Editing a nanobody against ribosomal protein L14

The surface this nanobody covers on 50S ribosomal protein L14 from Cafeteria roenbergensis consists of strands bearing mostly nonpolar side chains and the loops beside them. One loop presents a pair of phenylalanines, and others contribute arginine and lysine. Every structure and outcome described here comes from computer prediction, and none has been measured in a laboratory.

The target sequence is: MLQRGSVVEIVDNSGARVGKCICVLEGFFNKTAVVGSLIVLSIRGIRSGSRRVKAGQVSLAVIVRTKAWTKFKDGSQSRFQRNCAVLLTRKKQILGTKVFGPVSRQLRKKKYLRILLASGSNFF

The starting nanobody sequence is: QVQLQESGGGLVQAGGSLRLSCAAAGRINKNYIFGWFRQAPGKEREFVGTMLLLLEVTYYADSVKGRFIISRDNAKNTVYLQMNSLKPEDTAVYYCAAMNYRSRRGPLEAYWGQGTQVTVSS

Here is the predicted structure of the unmutated complex.
């Protein structure tokens, strides 16, 4: 389950490589995040030469893939080997310009259209 | 120990506005997340919205999104809930809560205010 203390891989070109979940913003008694959840994380690793982000920095992020099963309306389910997130600005816009790997079509309902576009239509 | 006090509740006609305040006393820093909750008679306590103080990022329940705005006084330990376009369904006791999300000892516990009544008449 993705919750406070979980490690997440950053799957965008923001400069961050990995972060640790600090909290889930969707009701702070709700300790479990799912695809589309808005979280706060501490950046734990950055790519060489990064200027946009620093290790230890606190950032907003949205979950795009989880190790836990995600159930869809048509009854299908999916899960991944890693919990993955994309960094956001304080205005909830993608920090980078590109998202690597598939993202859920469910993000359209959460108004994360720029994440969908940045994935190059690699949807699940 | 953190103490929270809500104020600003009252009676208002549907379509009207109110601004609630949550004044915090005690050890508040930017590692706190503030939340607004409400409880109508005979119902379970309902999440309204949150603000992460460090980044001043907000998140709202779908039932209030677009009508309620959480803000902060930068000079004070006070968080506000601006409630616009109020509906009779918004009638409830409103609670402010705060939690230190970086606490390393024991279970995470929220501090709660005593609540302020908001009544929306048709």
């Amino acid at each position: 389950m993705l919750q406070r203390g979980s490690v997440v891989e950053i799957v965008d070109n923001s400069g961050a490589r990995v972060g640790k979940c600090i909290c889930v913003l969707e009701g702070f008694f709700n300790k479990t995040a799912v695809v589309g959840s808005l979280i706060v994380l501490s950046i734990r690793g950055i790519r060489s030469g990064s200027r946009r982000v620093k290790a230890g920095q606190v950032s907003l992020a949205v979950i795009v893939r989880t190790k836990a099963w995600t159930k869809f309306k048509d009854g299908s389910q999916s899960r991944f080997q890693r919990n993955c997130a994309v960094l956001l600005t304080r205005k909830k816009q993608i920090l980078g310009t590109k998202v690597f790997g598939p993202v859920s079509r469910q993000l359209r309902k959460k108004k994360y259209l720029r994440i969908l576009l940045a994935s190059g239509s690699n949807f699940f | 120990q953190v103490q929270l006090q809500e104020s600003g509740g009252g009676l208002v006609q549907a379509g009207g506005s109110l601004r609630l305040s949550c004044a915090a006393a005690g050890r508040i820093n930017k590692n706190y997340i503030f939340g607004w909750f409400r409880q109508a008679p005979g119902k379970e306590r309902e999440f309204v919205g949150t603000m992460l103080l460090l980044l001043e990022v907000t998140y709202y329940a779908d039932s209030v999104k677009g009508r309620f705005i959480i803000s902060r006084d930068n000079a004070k330990n006070t968080v506000y809930l601006q409630m616009n376009s109020l509906k009779p369904e918004d009638t409830a006791v409103y609670y402010c809560a705060a939690m230190n999300y970086r606490s390393r000892r024991g279970p995470l516990e929220a501090y709660w205010g005593q609540g302020t009544q908001v009544t929306v008449s048709s």

Residues are numbered sequentially along each chain, without an antibody numbering scheme. In the starting model, the binder's CDR2 loop lies across the target's strands, while CDR3 reaches target Arg4, Ile22 and Cys23. Side chains from CDR1, CDR3 and the framework gather around target Phe28 and Phe29. Each mutant carries one edit and is compared with the template, meaning the best design so far.

The first mutant changes isoleucine 33 to leucine in CDR1, and it comes out ahead in the prediction. Both side chains rest against target Phe28. Around them, binder Phe47 gains contact with Phe28 and binder Arg102 gains a backbone hydrogen bond to target Arg4, while binder Thr50 and Leu108 loosen their contacts. Leucine branches farther from the backbone than isoleucine, which may let its neighbors settle better around the target's ring. This mutant becomes the template.

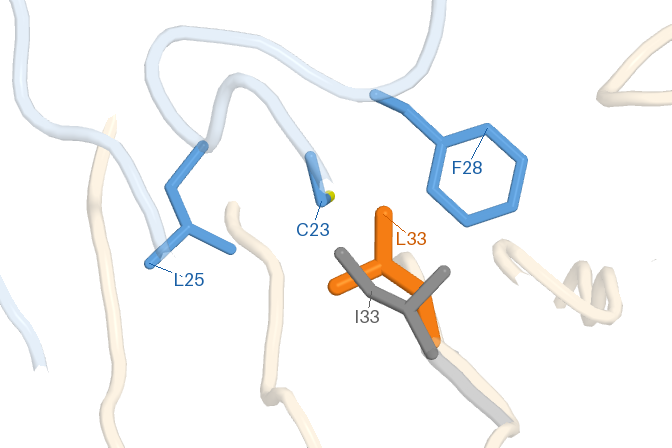
Isoleucine 33 to leucine near target Cys23, Leu25 and Phe28, with the old side chain in gray, the new one in orange and target residues in blue. These views use one predicted model apiece and draw its polar contacts as dashes; some don't hold up in repeat predictions, and the text doesn't count them.

Changing serine 103 to arginine in CDR3 leaves the prediction about level. The backbone hydrogen bond between this position and target Arg4 survives, although the one from binder Tyr101 disappears. A bond made through the backbone can tolerate different side chains, and the arginine finds no new partner. The template keeps serine.

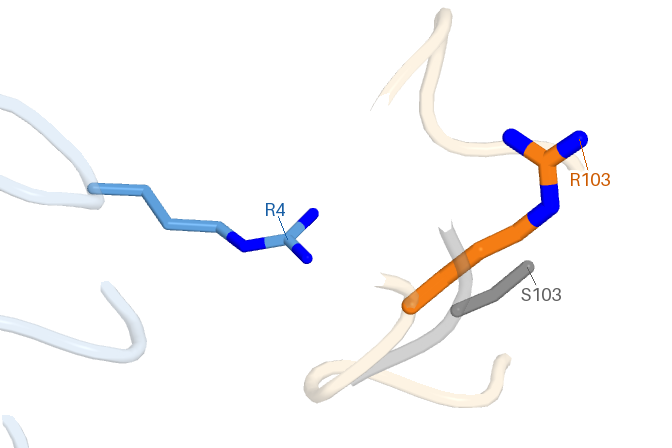
Serine 103 to arginine beside target Arg4.

With leucine 52 to histidine in CDR2, the mutant finishes roughly even with the template. Leucine touches target Val40, whereas histidine touches both Val40 and Leu25, and binder Leu55 picks up target Leu60. The ring's wider contact may be offset by the cost of placing polar nitrogens against nonpolar side chains. The edit is not kept.

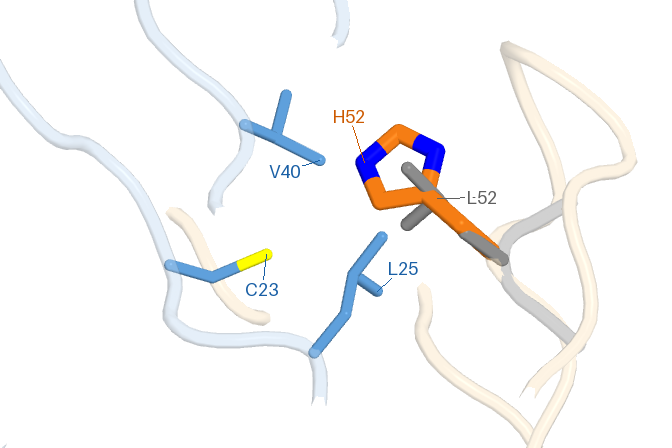
Leucine 52 to histidine with target Cys23, Leu25 and Val40.

Leucine 52 to phenylalanine comes out ahead in the prediction. The new ring keeps leucine's contact with target Val40 and extends to Ile22 and Cys23. Phenylalanine offers a broad, flat face without histidine's polar atoms, which probably suits these nonpolar strand residues. The template now carries both Leu33 and Phe52.

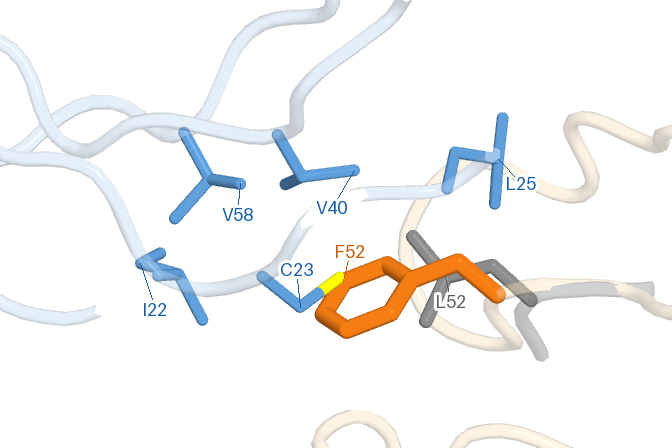
Leucine 52 to phenylalanine among target Ile22, Cys23, Leu25, Val40 and Val58.

Glycine 106 to serine, in CDR3, makes no real difference to the prediction. Glycine only grazes target Arg4, and serine has no consistent contact with the target. With so little interaction on either side of the edit, there seems to be little to gain or lose, and glycine stays.

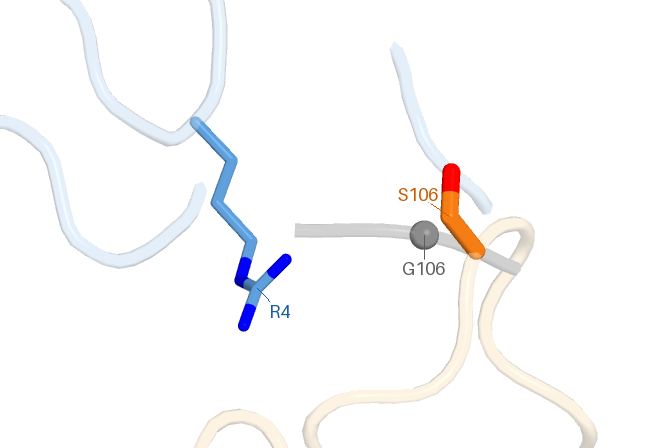
Glycine 106 to serine near target Arg4.

The next mutant, threonine 50 to valine at the start of CDR2, ties with the template. Threonine lightly brushes target Leu25, Gly27 and Phe28, while valine sits more firmly against Phe28. The two side chains have nearly the same shape, with a methyl group replacing a hydroxyl, so the result suggests that the hydroxyl is dispensable. The template is unchanged.

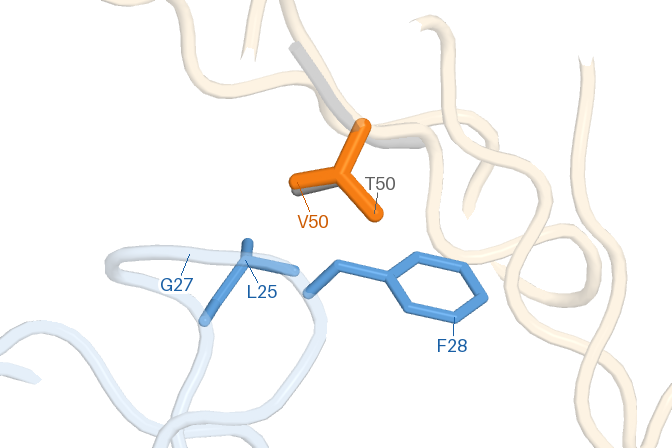
Threonine 50 to valine with target Leu25, Gly27 and Phe28.

Threonine 50 to tryptophan comes out behind in the prediction. In place of threonine's light touches, tryptophan presses against target Leu25 and Phe29 and forms a hydrogen bond to the backbone of Gly27. Binder Phe52 also reaches target Val58. However, binder Leu33 and Phe47 both lose target Phe28, and binder Phe37 loses Phe29. The bulky ring appears to make its own contacts at its neighbors' expense, and the edit is dropped.

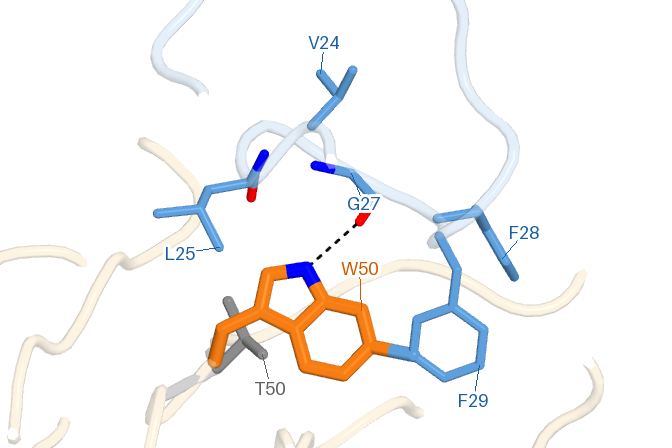
Threonine 50 to tryptophan with target Val24, Leu25, Gly27, Phe28 and Phe29.

When the edit is threonine 58 to tyrosine in CDR2, the mutant falls behind the template. The backbone hydrogen bond to target Lys92 persists, and the tyrosine ring adds no contact. Elsewhere, binder Phe47 trades target Phe28 for Glu26, and binder Tyr59 gains target Leu38. The lost aromatic contact may account for the setback, though the link is indirect. Threonine remains.

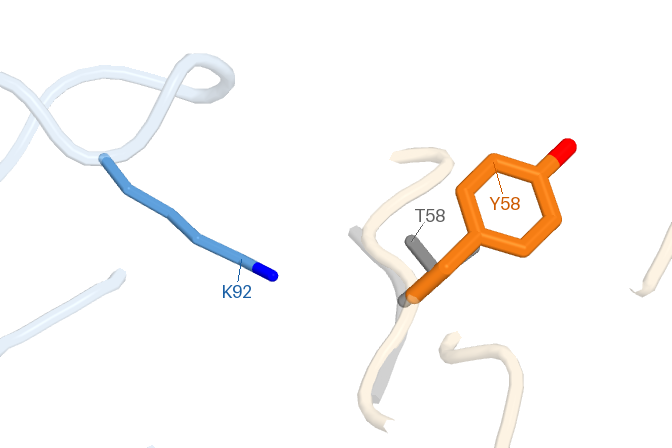
Threonine 58 to tyrosine beside target Lys92.

Leucine 108 to alanine, in CDR3, holds level in the prediction. In the current template the leucine lies against target Arg4, but the short alanine makes no lasting contact. Binder Pro107 meanwhile meets target Phe29. Either the leucine contributes little or the proline compensates for it, and the edit is not carried forward.

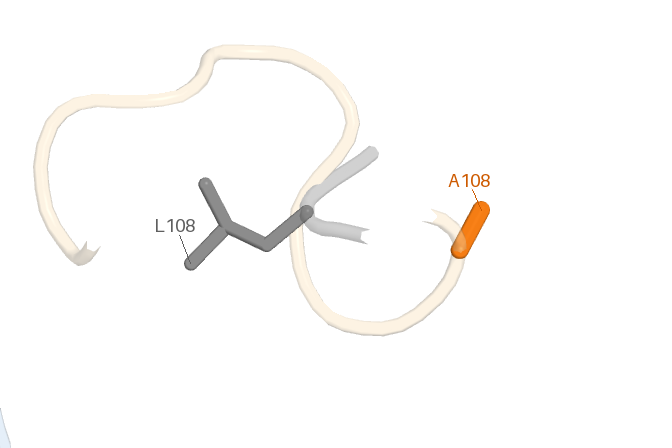
Leucine 108 to alanine, with the old binder laid onto the new pose and no target residue near enough to draw.

Phenylalanine 52 to aspartate puts the mutant far behind in the prediction. Where the ring spans target Ile22, Cys23 and Val40, aspartate only skims Val40, and the binder moves on the target. Binder Phe37 loses target Phe29, Phe47 loses Phe28, and Ser103 loses its backbone hydrogen bond to Arg4. A short, charged side chain probably can neither cover this nonpolar patch nor shed its water cheaply there. The template keeps Phe52.

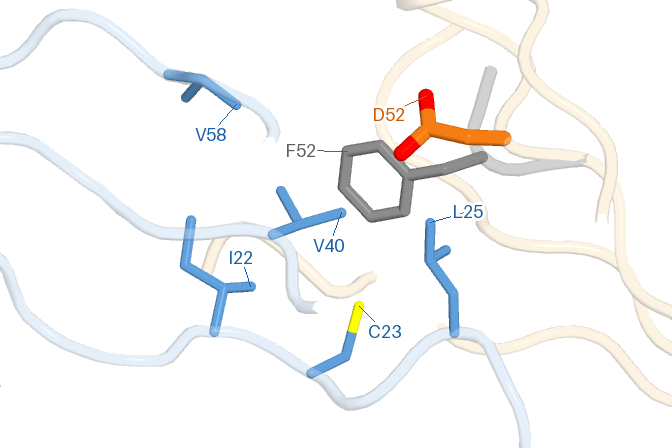
Phenylalanine 52 to aspartate among target Ile22, Cys23, Leu25, Val40 and Val58.

For leucine 55 to glutamate, also in CDR2, the prediction comes out far behind. The template's leucine nestles among target Val40, Val58, Ser59 and Leu60. The mutant yields no reliable binding arrangement, so its contacts cannot be described. Burying a charge in this largely nonpolar site is a plausible cause, and leucine is retained.

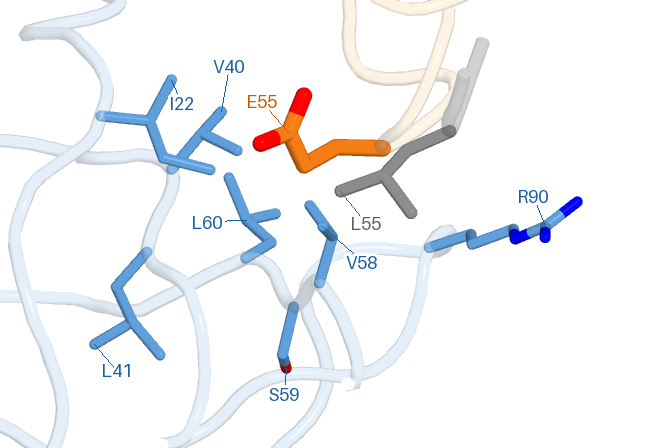
Leucine 55 to glutamate, laid onto the template's pose, with target Ile22, Val40, Val58, Ser59, Leu60 and Arg90 among the residues shown.

Leucine 108 to tyrosine neither gains nor loses ground. Like alanine, tyrosine gives up the contact with target Arg4 and finds no stable replacement. Since a small side chain and a large one fare alike, the leucine's contact seems to matter little. The template stays as it is.

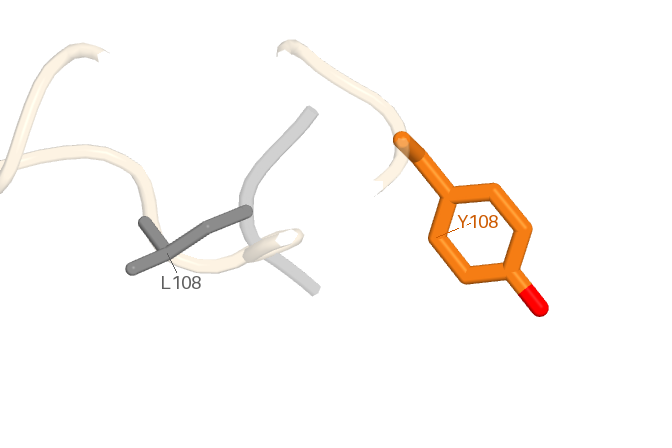
Leucine 108 to tyrosine, with the old binder laid onto the new pose and no target residue within drawing range.

The mutant with phenylalanine 52 to tryptophan trails the template in the prediction. Tryptophan keeps target Val40 and reaches Val58, but lets go of Ile22 and Cys23. Binder Arg102 gains target Ile22, while binder Leu55 loses Val58 and Ser59. The larger ring seems to intrude on the space Leu55 uses, suggesting that this site has a size limit as well as a preference for nonpolar groups. The edit is set aside.

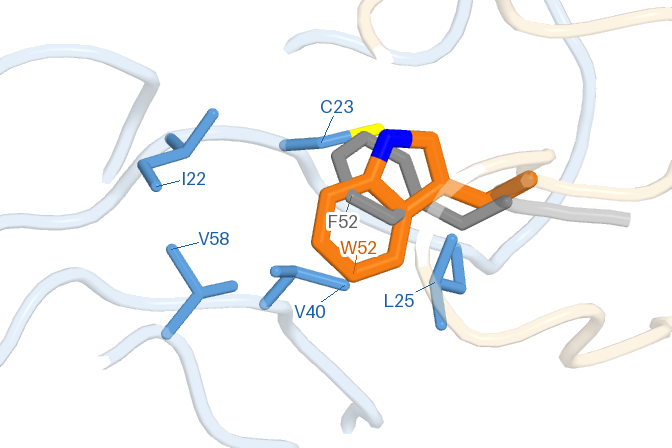
Phenylalanine 52 to tryptophan among target Ile22, Cys23, Leu25, Val40 and Val58.

Arginine 105 to tyrosine, in CDR3, ends in a draw. Neither side chain stays in contact with the target. Replacing a positive charge with an aromatic ring is a large chemical change, but it apparently counts for little without a partner across the interface. Arginine stays.

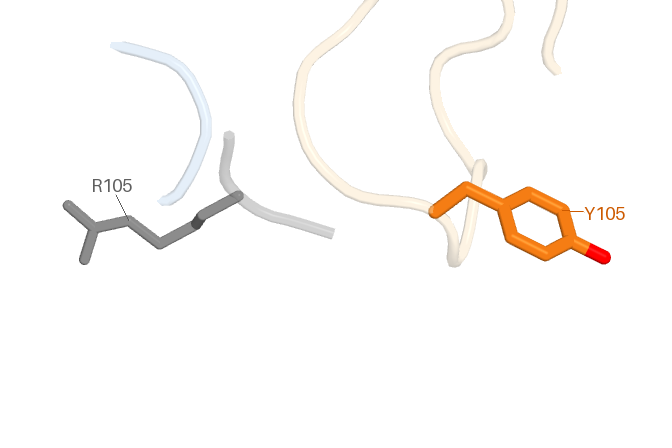
Arginine 105 to tyrosine, with the old binder laid onto the new pose and no target residue close enough to show.

Leucine 55 to glutamine lands far behind in the prediction. Leucine's snug seat gives way to glancing contacts with target Gly56, Gln57 and Val58, and the binder changes position. Binder Leu33 and Phe47 lose target Phe28, and Phe47 also loses Gly27. New contacts, including a salt bridge between binder Asp62 and target Lys92, do not compensate. Glutamine is neutral, so charge alone is unlikely to explain the glutamate result, and the site more likely disfavors polar side chains. The template keeps Leu55.

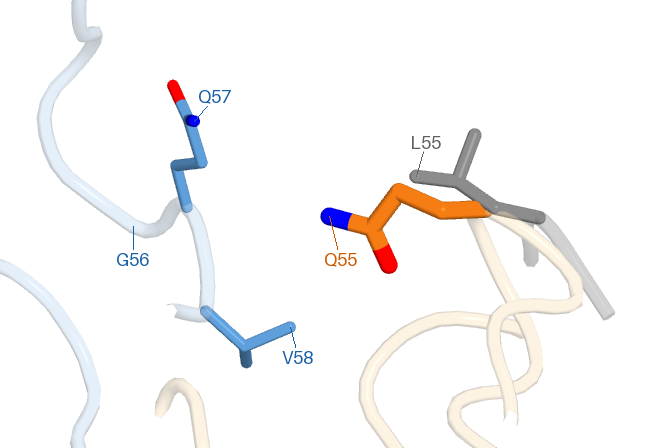
Leucine 55 to glutamine with target Gly56, Gln57 and Val58, the old binder laid onto the new pose.

After glycine 106 to aspartate, the prediction is essentially unchanged. Glycine's faint contact with target Arg4 disappears, and aspartate forms no dependable interaction in its place. An acid near an arginine might be expected to form a salt bridge, but that also takes suitable geometry, and none appears here. The edit is not adopted.

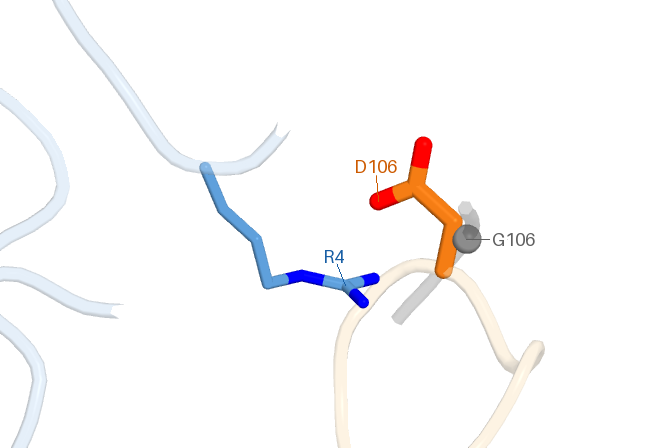
Glycine 106 to aspartate near target Arg4.

Threonine 50 to phenylalanine comes out far behind the template. The ring leans on target Leu25 and Phe28, which threonine only brushes, and binder Tyr59 gains target Leu38. Binder Phe47, however, loses Phe28, and binder Val57 loses target Leu60. As with tryptophan, crowding is a likely cause, although the contacts do not settle why the smaller of the two rings fares worse. Threonine stays in place.

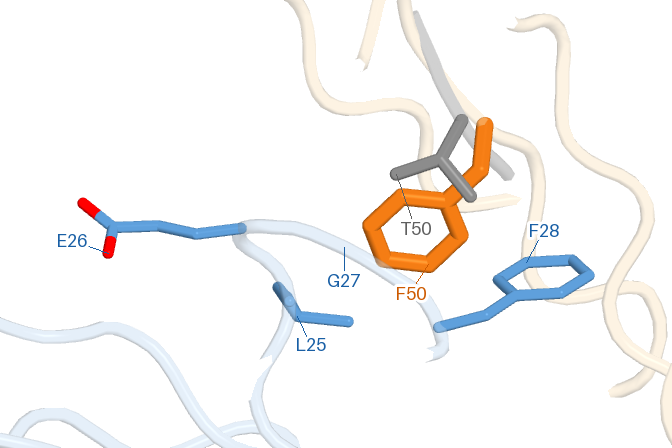
Threonine 50 to phenylalanine with target Leu25, Glu26, Gly27 and Phe28.

With valine 57 to isoleucine in CDR2, the mutant comes out behind in the prediction. Valine touches target Leu25, Leu60 and Arg90, whereas isoleucine keeps only Leu60. The extra carbon may prevent the side chain from seating between these residues, showing how even a conservative edit can cost contact. The template keeps valine.

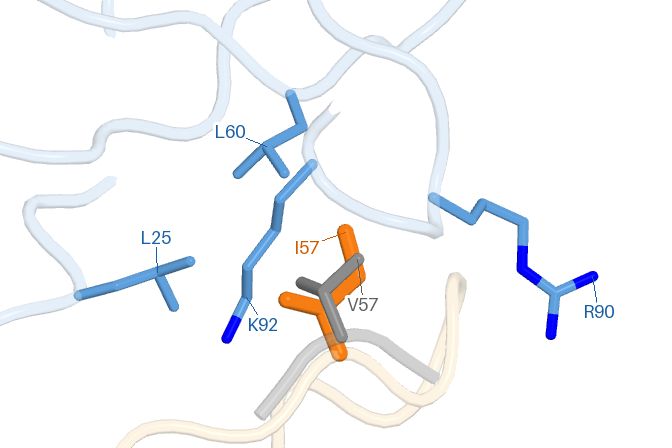
Valine 57 to isoleucine with target Leu25, Leu60, Arg90 and Lys92.

The best design overall carries two edits, isoleucine 33 to leucine and leucine 52 to phenylalanine. It comes out ahead of the starting nanobody in the prediction, with moderate confidence in the modelled interface. Whether it really binds remains unknown.

Its sequence is: QVQLQESGGGLVQAGGSLRLSCAAAGRINKNYLFGWFRQAPGKEREFVGTMFLLLEVTYYADSVKGRFIISRDNAKNTVYLQMNSLKPEDTAVYYCAAMNYRSRRGPLEAYWGQGTQVTVSS

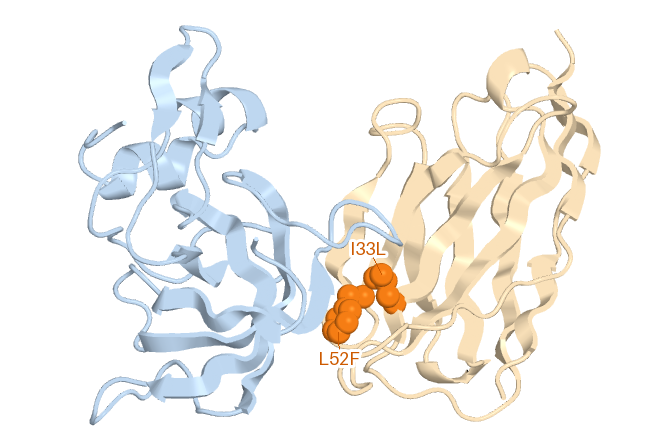
The whole final complex, with the target in pale blue, the binder in pale orange and the side chains that differ from the start as orange spheres.

Against this target, the predictions favor closely fitted nonpolar side chains in two areas. On the strands, binder position 52 does best with phenylalanine across target Ile22, Cys23 and Val40. Position 55 favors leucine against Val40, Val58, Ser59 and Leu60, and position 57 favors valine over isoleucine. Around target Phe28 and Phe29, binder Leu33 works alongside Phe37, Phe47, Ala97, Met99, Ala110 and Trp112, although those neighbors are never edited. Position 50 is best left small, as threonine or valine.

At the edges, binder positions 58 and 103 make backbone hydrogen bonds to target Lys92 and Arg4, with threonine preferred to tyrosine at 58. The edits tried at 103, 105, 106 and 108 bring no predicted gain or loss. The predictions argue against polar or acidic side chains at 55, aspartate or tryptophan at 52, and aromatic rings at 50. More broadly, they favor added contact only when it leaves the neighboring contacts intact, particularly those around target Phe28.